A binder for this site on ferredoxin has to cover exposed leucine, proline and methionine side chains while accommodating the glutamates and backbone groups beside them. Burying nonpolar surface is favorable, but polar groups pulled away from water need new partners.

The ferredoxin target: MSAEEVVVSVDTARCVGTGLCAATAPADLELGPDGRARPRRARSTEVGELTEAAELCPMEAIAVHRAATGEQIAPLW

The starting minibinder, 84 residues long: SRMRMIIKQLANAKSAKEAKDLMKQFVAEFRKEYIHPPPNANSAEVRRLAKQLELIRLEMLKNLKVSPAKAAKVAADKLLDLIN

Predicted starting complex, target first:
Amino acid sequence: MSAEEVVVSVDTARCVGTGLCAATAPADLELGPDGRARPRRARSTEVGELTEAAELCPMEAIAVHRAATGEQIAPLW
Amino acid sequence: SRMRMIIKQLANAKSAKEAKDLMKQFVAEFRKEYIHPPPNANSAEVRRLAKQLELIRLEMLKNLKVSPAKAAKVAADKLLDLIN
Repeated sequence: MSAEEVVVSVDTARCVGTGLCAATAPADLELGPDGRARPRRARSTEVGELTEAAELCPMEAIAVHRAATGEQIAPLW
Repeated sequence: SRMRMIIKQLANAKSAKEAKDLMKQFVAEFRKEYIHPPPNANSAEVRRLAKQLELIRLEMLKNLKVSPAKAAKVAADKLLDLIN
């Protein structure tokens, strides 16, 4: 069975630079040289970790979309 | 206030799962209060509150491994200070 792929995006203007999202989803997120979160890779199958990182960001700096459809799956309002 | 209700529940959480679920609910309510209308989501004050919230979460997560109830109670007390 193919694994569901998602794309993570980060709004660096909102990011407060605590490093917590990178700690939550370390395979897919890292702190950039500016101290703000950024994607490590274009696509991921680590949906649970990325969804958690997005849902727990108080600034809504992180969004996760299905790669195939573009449907946003986290955060949901 | 819904955030205060969640803080009260968090103060009485007895498991790591309960504490994590309640913190997730708190973050969602924080976003409703400060991020989703009004459009002042990136003000210096909101960013300061958000950073302190993240630090409280980080501490809670570290301490859940040792004592879920204590970690939740400490986090609840700090969240109350944050919004007062």

The structures and outcomes below are computed predictions, plausible but untested by experiment. Each round edits the working design, the best binder so far, which is replaced only when a variant improves on it.

## Round 1

The edits p.Phe30Tyr + p.Ile35Thr + p.Ala50Val change three binder residues that together cover target Pro58, Met59 and Glu60. The variant is a poorer predicted binder, with no reliable placement on the target. Added hydroxyls or crowding at position 50 may disturb this largely nonpolar patch.

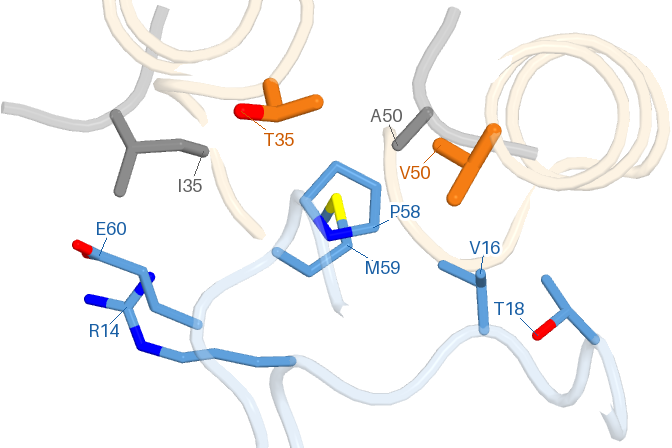
Edits p.Ala50Val + p.Ile35Thr near target Pro58, Met59 and Glu60, with old side chains gray, new ones orange and target residues blue. In every panel, a dashed line is a polar contact in that particular model; the description keeps to bonds found in a majority of the models.

## Round 2

In p.Arg31Gly + p.Glu54Leu, the outgoing arginine forms a salt bridge with target Glu60, and the glutamate lies against target Thr18, Leu20 and Pro58. The pair is predicted to impair binding. No dependable complex emerges, perhaps because glycine both removes the bridge and loosens its helix.

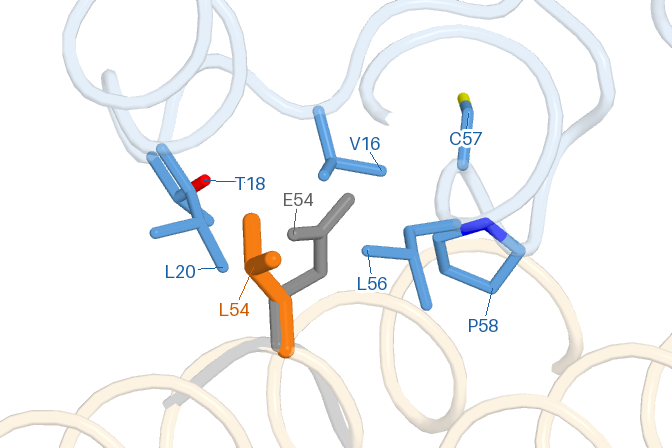
Edit p.Glu54Leu, overlaid on the working design's pose, near target Thr18, Leu20 and Pro58.

## Round 3

Next comes p.Ile35Lys + p.Arg47Pro + p.Leu53Ala. Binder Arg47 hydrogen-bonds to the backbone of target Ala13, Arg14 and Cys15, while Ile35 and Leu53 touch target Met59 and Pro58, respectively. Predicted binding is poorer and the docking uncertain. Proline, lacking a backbone NH, may distort the binder's third helix.

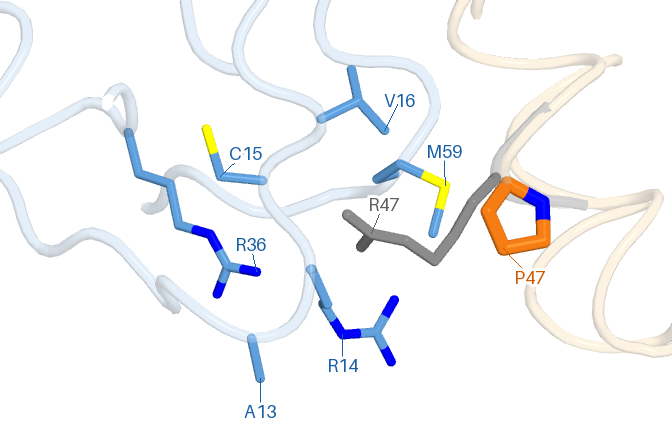
Edit p.Arg47Pro, overlaid on the working design's pose, near target Ala13, Arg14 and Cys15.

## Round 4

With p.Lys24Arg + p.Arg57Gln, the binder changes a lysine paired with target Glu55 and an arginine resting on target Leu20 and Leu56. This is a much better predicted binder and becomes the working design.

Arg24 keeps the salt bridge, and Gln57 keeps the Leu20 contact and a hydrogen bond to the Leu56 backbone. Binder Arg31 trades its salt bridge for a bond to the target Cys57 backbone, and binder Leu55 and Leu58 reach target Thr18. A shorter, uncharged residue may suit the target's leucines, though neither edit is tested alone.

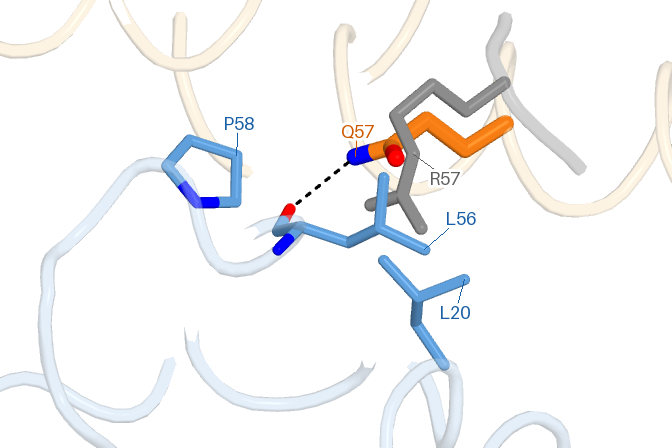
Edit p.Arg57Gln beside target Leu20, Leu56 and Pro58.

## Round 5

The pair p.Ile35Tyr + p.Glu54Phe puts rings where isoleucine touches target Met59 and glutamate hydrogen-bonds to target Thr18. It is predicted to impair binding severely. The binder finds no convincing position, possibly because the rings are too bulky and phenylalanine cannot supply that bond.

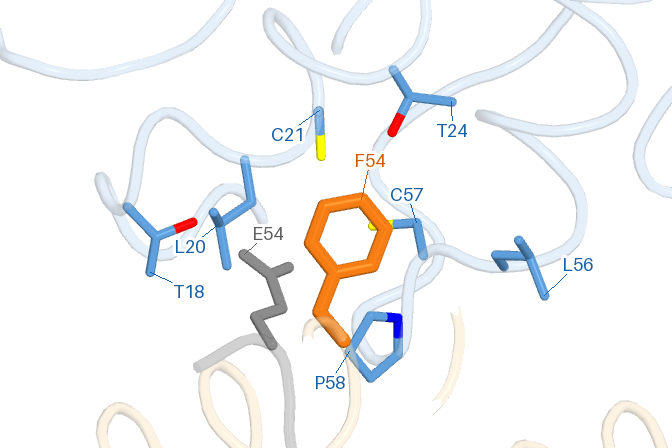
Edit p.Glu54Phe among target Thr18, Leu20 and Pro58.

## Round 6

Here p.Arg24Ser + p.Ile35Lys replaces the binder's partners for target Glu55 and Met59. The result is a much poorer predicted binder. Ser24 loses the salt bridge, and Lys35, though still on Met59, sits near the positive target Arg14. Lost attraction and added repulsion probably both contribute.

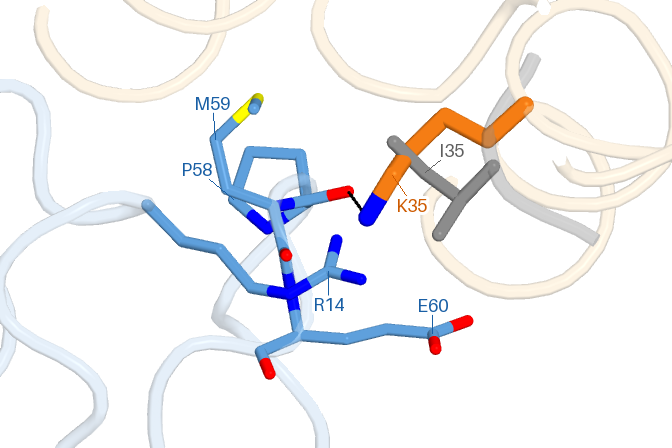
Edit p.Ile35Lys near target Arg14 and Met59.

## Round 7

Both residues changed by p.Ile35Phe + p.Val46Leu meet target Met59, the valine only faintly. Predicted binding is poorer. Phe35 also reaches target Pro58 and Leu46 stays peripheral, but binder Arg31 and Asn42 each lose a hydrogen bond to the target backbone. Extra bulk may shift the surrounding interface.

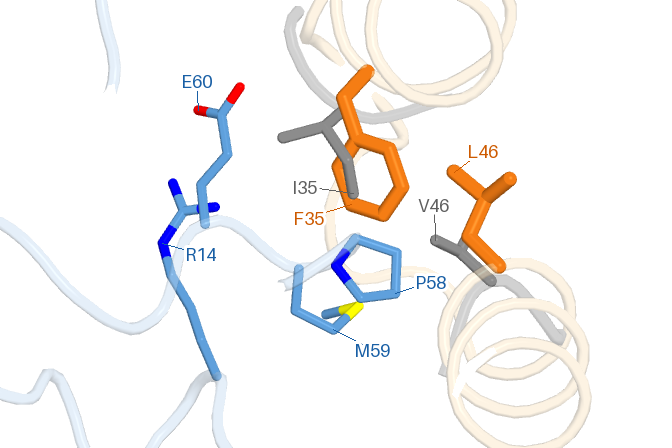
Edits p.Ile35Phe + p.Val46Leu around target Pro58 and Met59.

## Round 8

Before p.Phe30Ala + p.Arg31His, both residues lean on target Pro58, and the arginine bonds to the backbone of target Glu55 and Cys57. The edits are predicted to impair binding. Ala30 has no lasting contact, while His31 engages target Glu60 and Trp77 as binder His36 loses contacts there. The new histidine may merely displace the existing one.

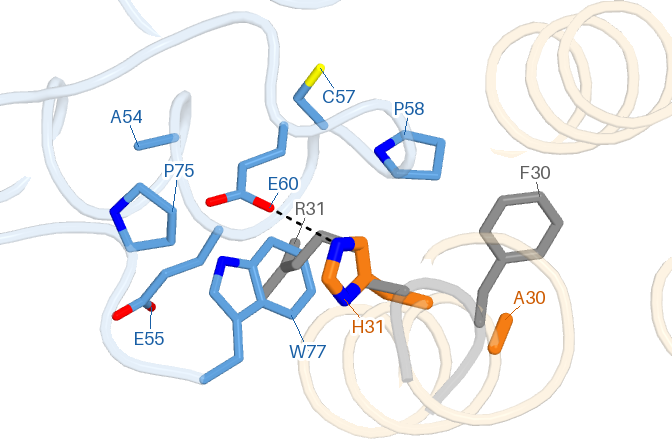
Edits p.Phe30Ala + p.Arg31His near target Pro58, Glu60 and Trp77.

## Round 9

The set p.Arg47Pro + p.Leu53Tyr + p.Glu54Arg alters third-helix residues that contact the target's Ala13 to Cys15 backbone, Pro58 and Thr18. It gives a far poorer predicted binder with no trustworthy arrangement. Helix distortion, crowding and charge reversal are all plausible causes.

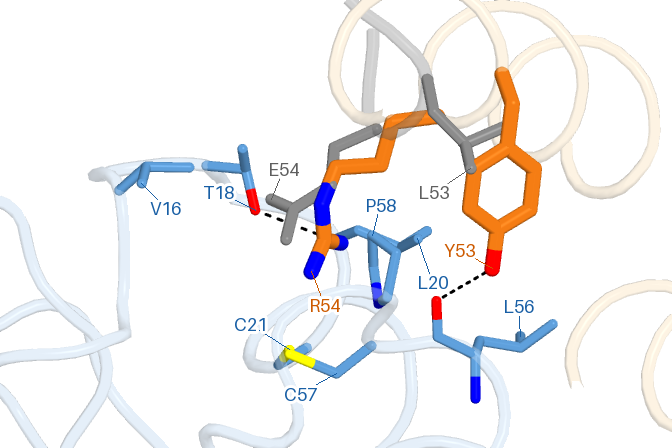
Edits p.Leu53Tyr + p.Glu54Arg near target Thr18, Leu20 and Pro58.

## Round 10

In p.Met23Lys + p.Ala41Met + p.Ala50Leu, the first two positions only graze the target, whereas Ala50 sits against target Pro58 and Met59. Predicted binding is much poorer, and the complex is ill defined. As with valine earlier, position 50 may lack room for a larger side chain.

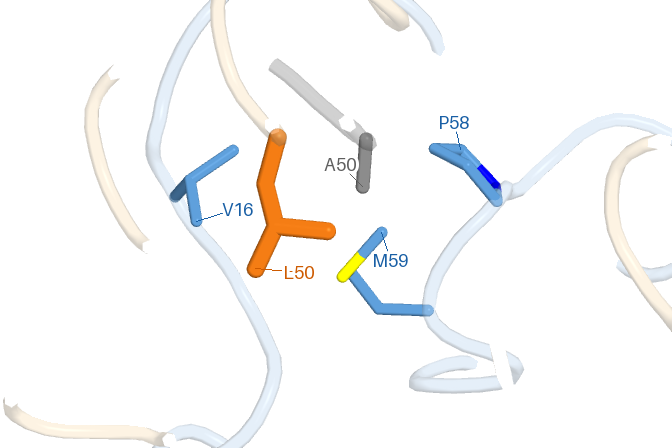
Edit p.Ala50Leu facing target Val16, Pro58 and Met59.

## Round 11

The edits p.Arg31Val + p.Lys51Leu replace an arginine bonded to the target backbone and a lysine lying on target Val16. They are predicted to impair binding. Val31 touches target Pro58, Glu60 and Trp77, while Leu51 only brushes Val16 and Thr18 of the target. Nonpolar contact seems not to repay the lost hydrogen bonds.

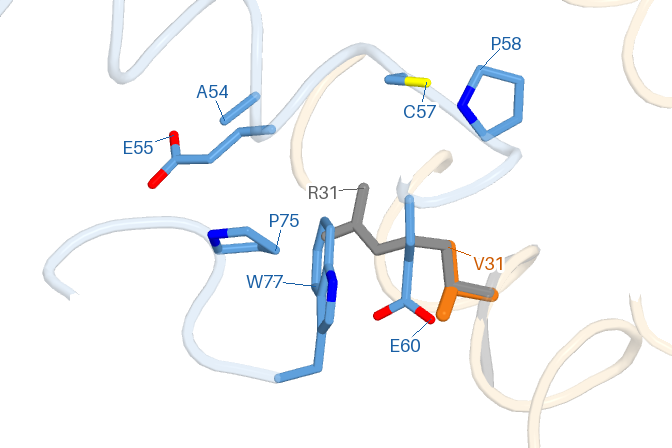
Edit p.Arg31Val near target Pro58, Glu60 and Trp77.

## Round 12

With p.Val27Leu + p.His36Val + p.Asn42Lys, the affected contacts are valine on target Leu56, histidine on target Glu60 and Trp77, and asparagine on the target Ala13 backbone. The variant is a much poorer predicted binder. Leu27 adds target Pro58, but both edited loop residues disengage. Losing the histidine's hydrogen bond and ring contact may be costly.

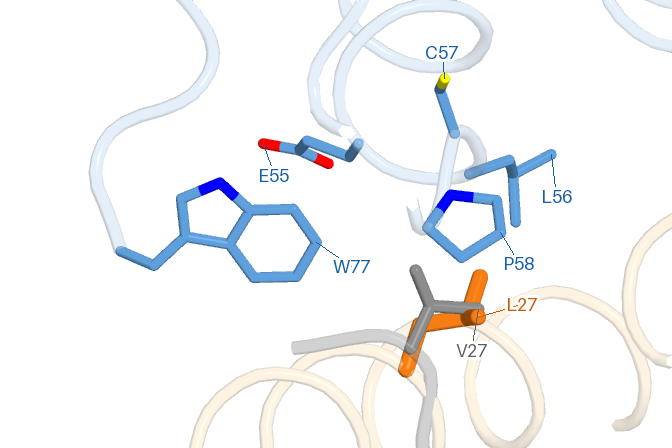
Edit p.Val27Leu beside target Leu56 and Pro58.

## Round 13

The pair p.Asn42Tyr + p.Glu54Gln changes residues that hydrogen-bond to target Ala13 and Thr18. It is predicted to impair binding greatly. Tyr42 rests on target Ala13 and Arg14, and Gln54 keeps the Thr18 bond, though some packing on target Val16 and Met59 is lost. These contacts do not readily explain so large an effect.

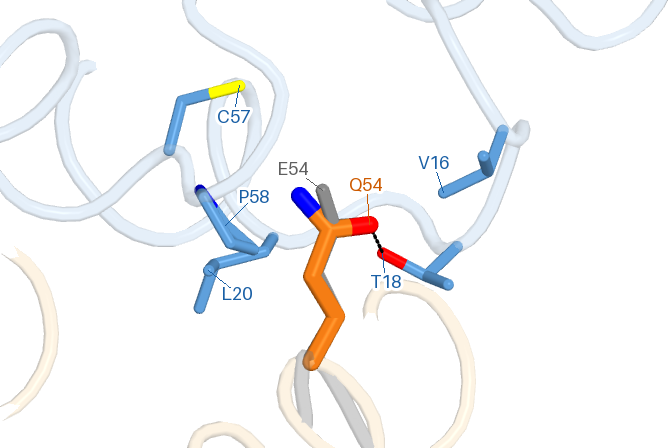
Edit p.Glu54Gln among target Val16, Thr18 and Leu20.

## Round 14

In p.Arg24Lys + p.Asn42Gly + p.Gln57Ile, the outgoing arginine pairs with target Glu55, and the two amides bond to the target backbone at Ala13 and Leu56. The edits are predicted to improve binding, and all three enter the working design.

Lys24 bridges target Glu52 and Glu55, and binder Lys20 also pairs with Glu52. Both amide hydrogen bonds disappear, but Ile57 covers target Leu20 and Leu56. Broader charge pairing and nonpolar burial probably outweigh the loss.

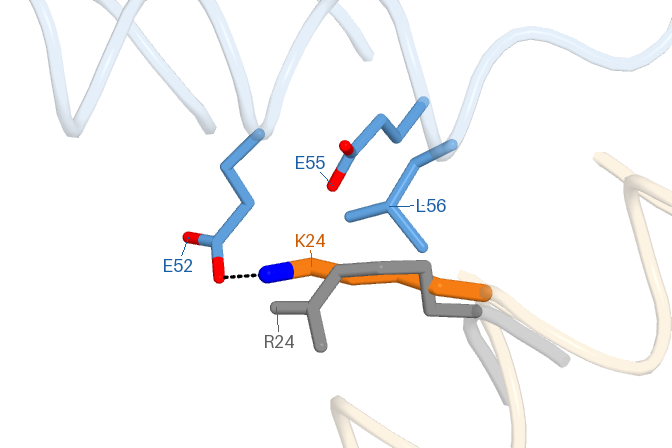
Edit p.Arg24Lys near target Glu52, Glu55 and Leu56.

## Round 15

The edits p.His36Phe + p.Glu54Lys replace a histidine bonded to target Glu60 and Trp77 and a glutamate bonded to target Thr18. This is a far poorer predicted binder, without a credible docked position. Phenylalanine cannot make those hydrogen bonds, and position 54 may not tolerate reversed charge.

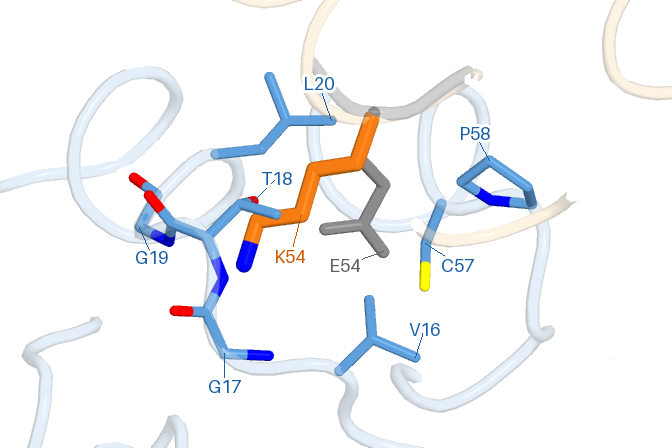
Edit p.Glu54Lys, overlaid on the working design's pose, near target Val16, Thr18 and Leu20.

## Round 16

Before p.Arg47Val + p.Leu55Tyr + p.Leu58Asp, the arginine bonds to the backbone of target Ala13 and Cys15, and the leucines touch target Thr18 and Leu20. Predicted binding is poorer. Tyr55 and Asp58 retain those partners, but Val47 scarcely reaches the target. Lost hydrogen bonds and a charge against Leu20 are likely penalties.

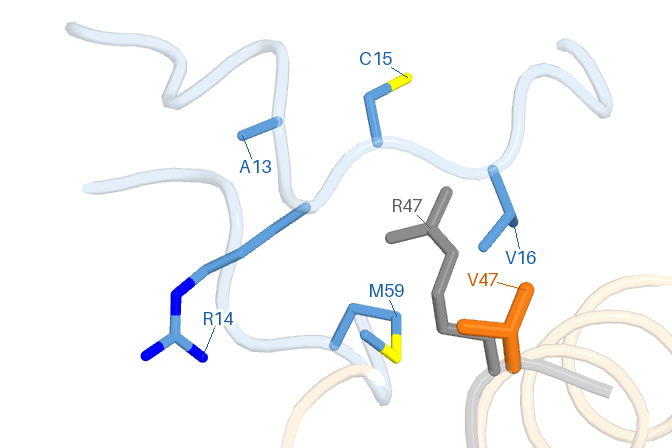
Edit p.Arg47Val near target Ala13, Cys15 and Val16.

## What the target wants

The best design overall comes from round 14: SRMRMIIKQLANAKSAKEAKDLMKQFVAEFRKEYIHPPPNAGSAEVRRLAKQLELIILEMLKNLKVSPAKAAKVAADKLLDLIN

It is a much better predicted binder than the start, yet differs only by p.Asn42Gly + p.Arg57Ile, since position 24 returns to lysine.

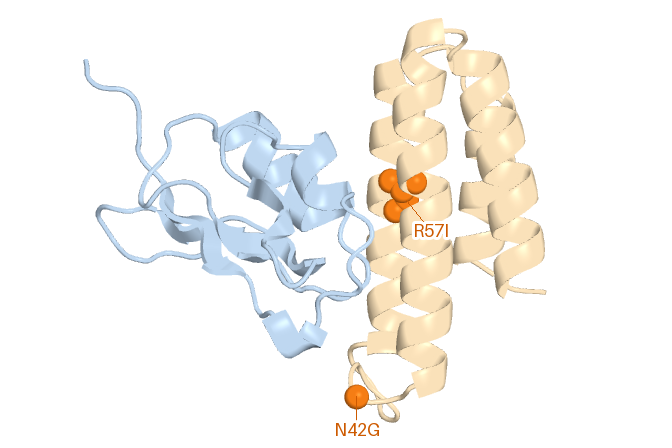
The final complex, with the target pale blue, the binder pale orange and side chains that differ from the start as orange spheres.

The predictions favor nonpolar cover for the target's nonpolar surface: binder Met23, Val27, Ile57 and Leu58 over target Leu20 and Leu56, and binder Phe30, Ile35, Leu53 and a small Ala50 over target Pro58 and Met59. Around this core, they favor positive side chains at binder positions 20 and 24, facing target Glu52 and Glu55. Binder Arg31 and Arg47 supply long hydrogen-bond donors to the target backbone, His36 offers a polar ring to target Glu60 and Trp77, and Glu54 bonds to target Thr18.

Because every round combines edits, preferences at single positions remain inferences. With that caution, the predictions argue against replacing binder Glu54, enlarging Ala50, shortening Arg31 or Arg47, putting proline in the third helix, or moving a polar or aromatic side chain into position 35.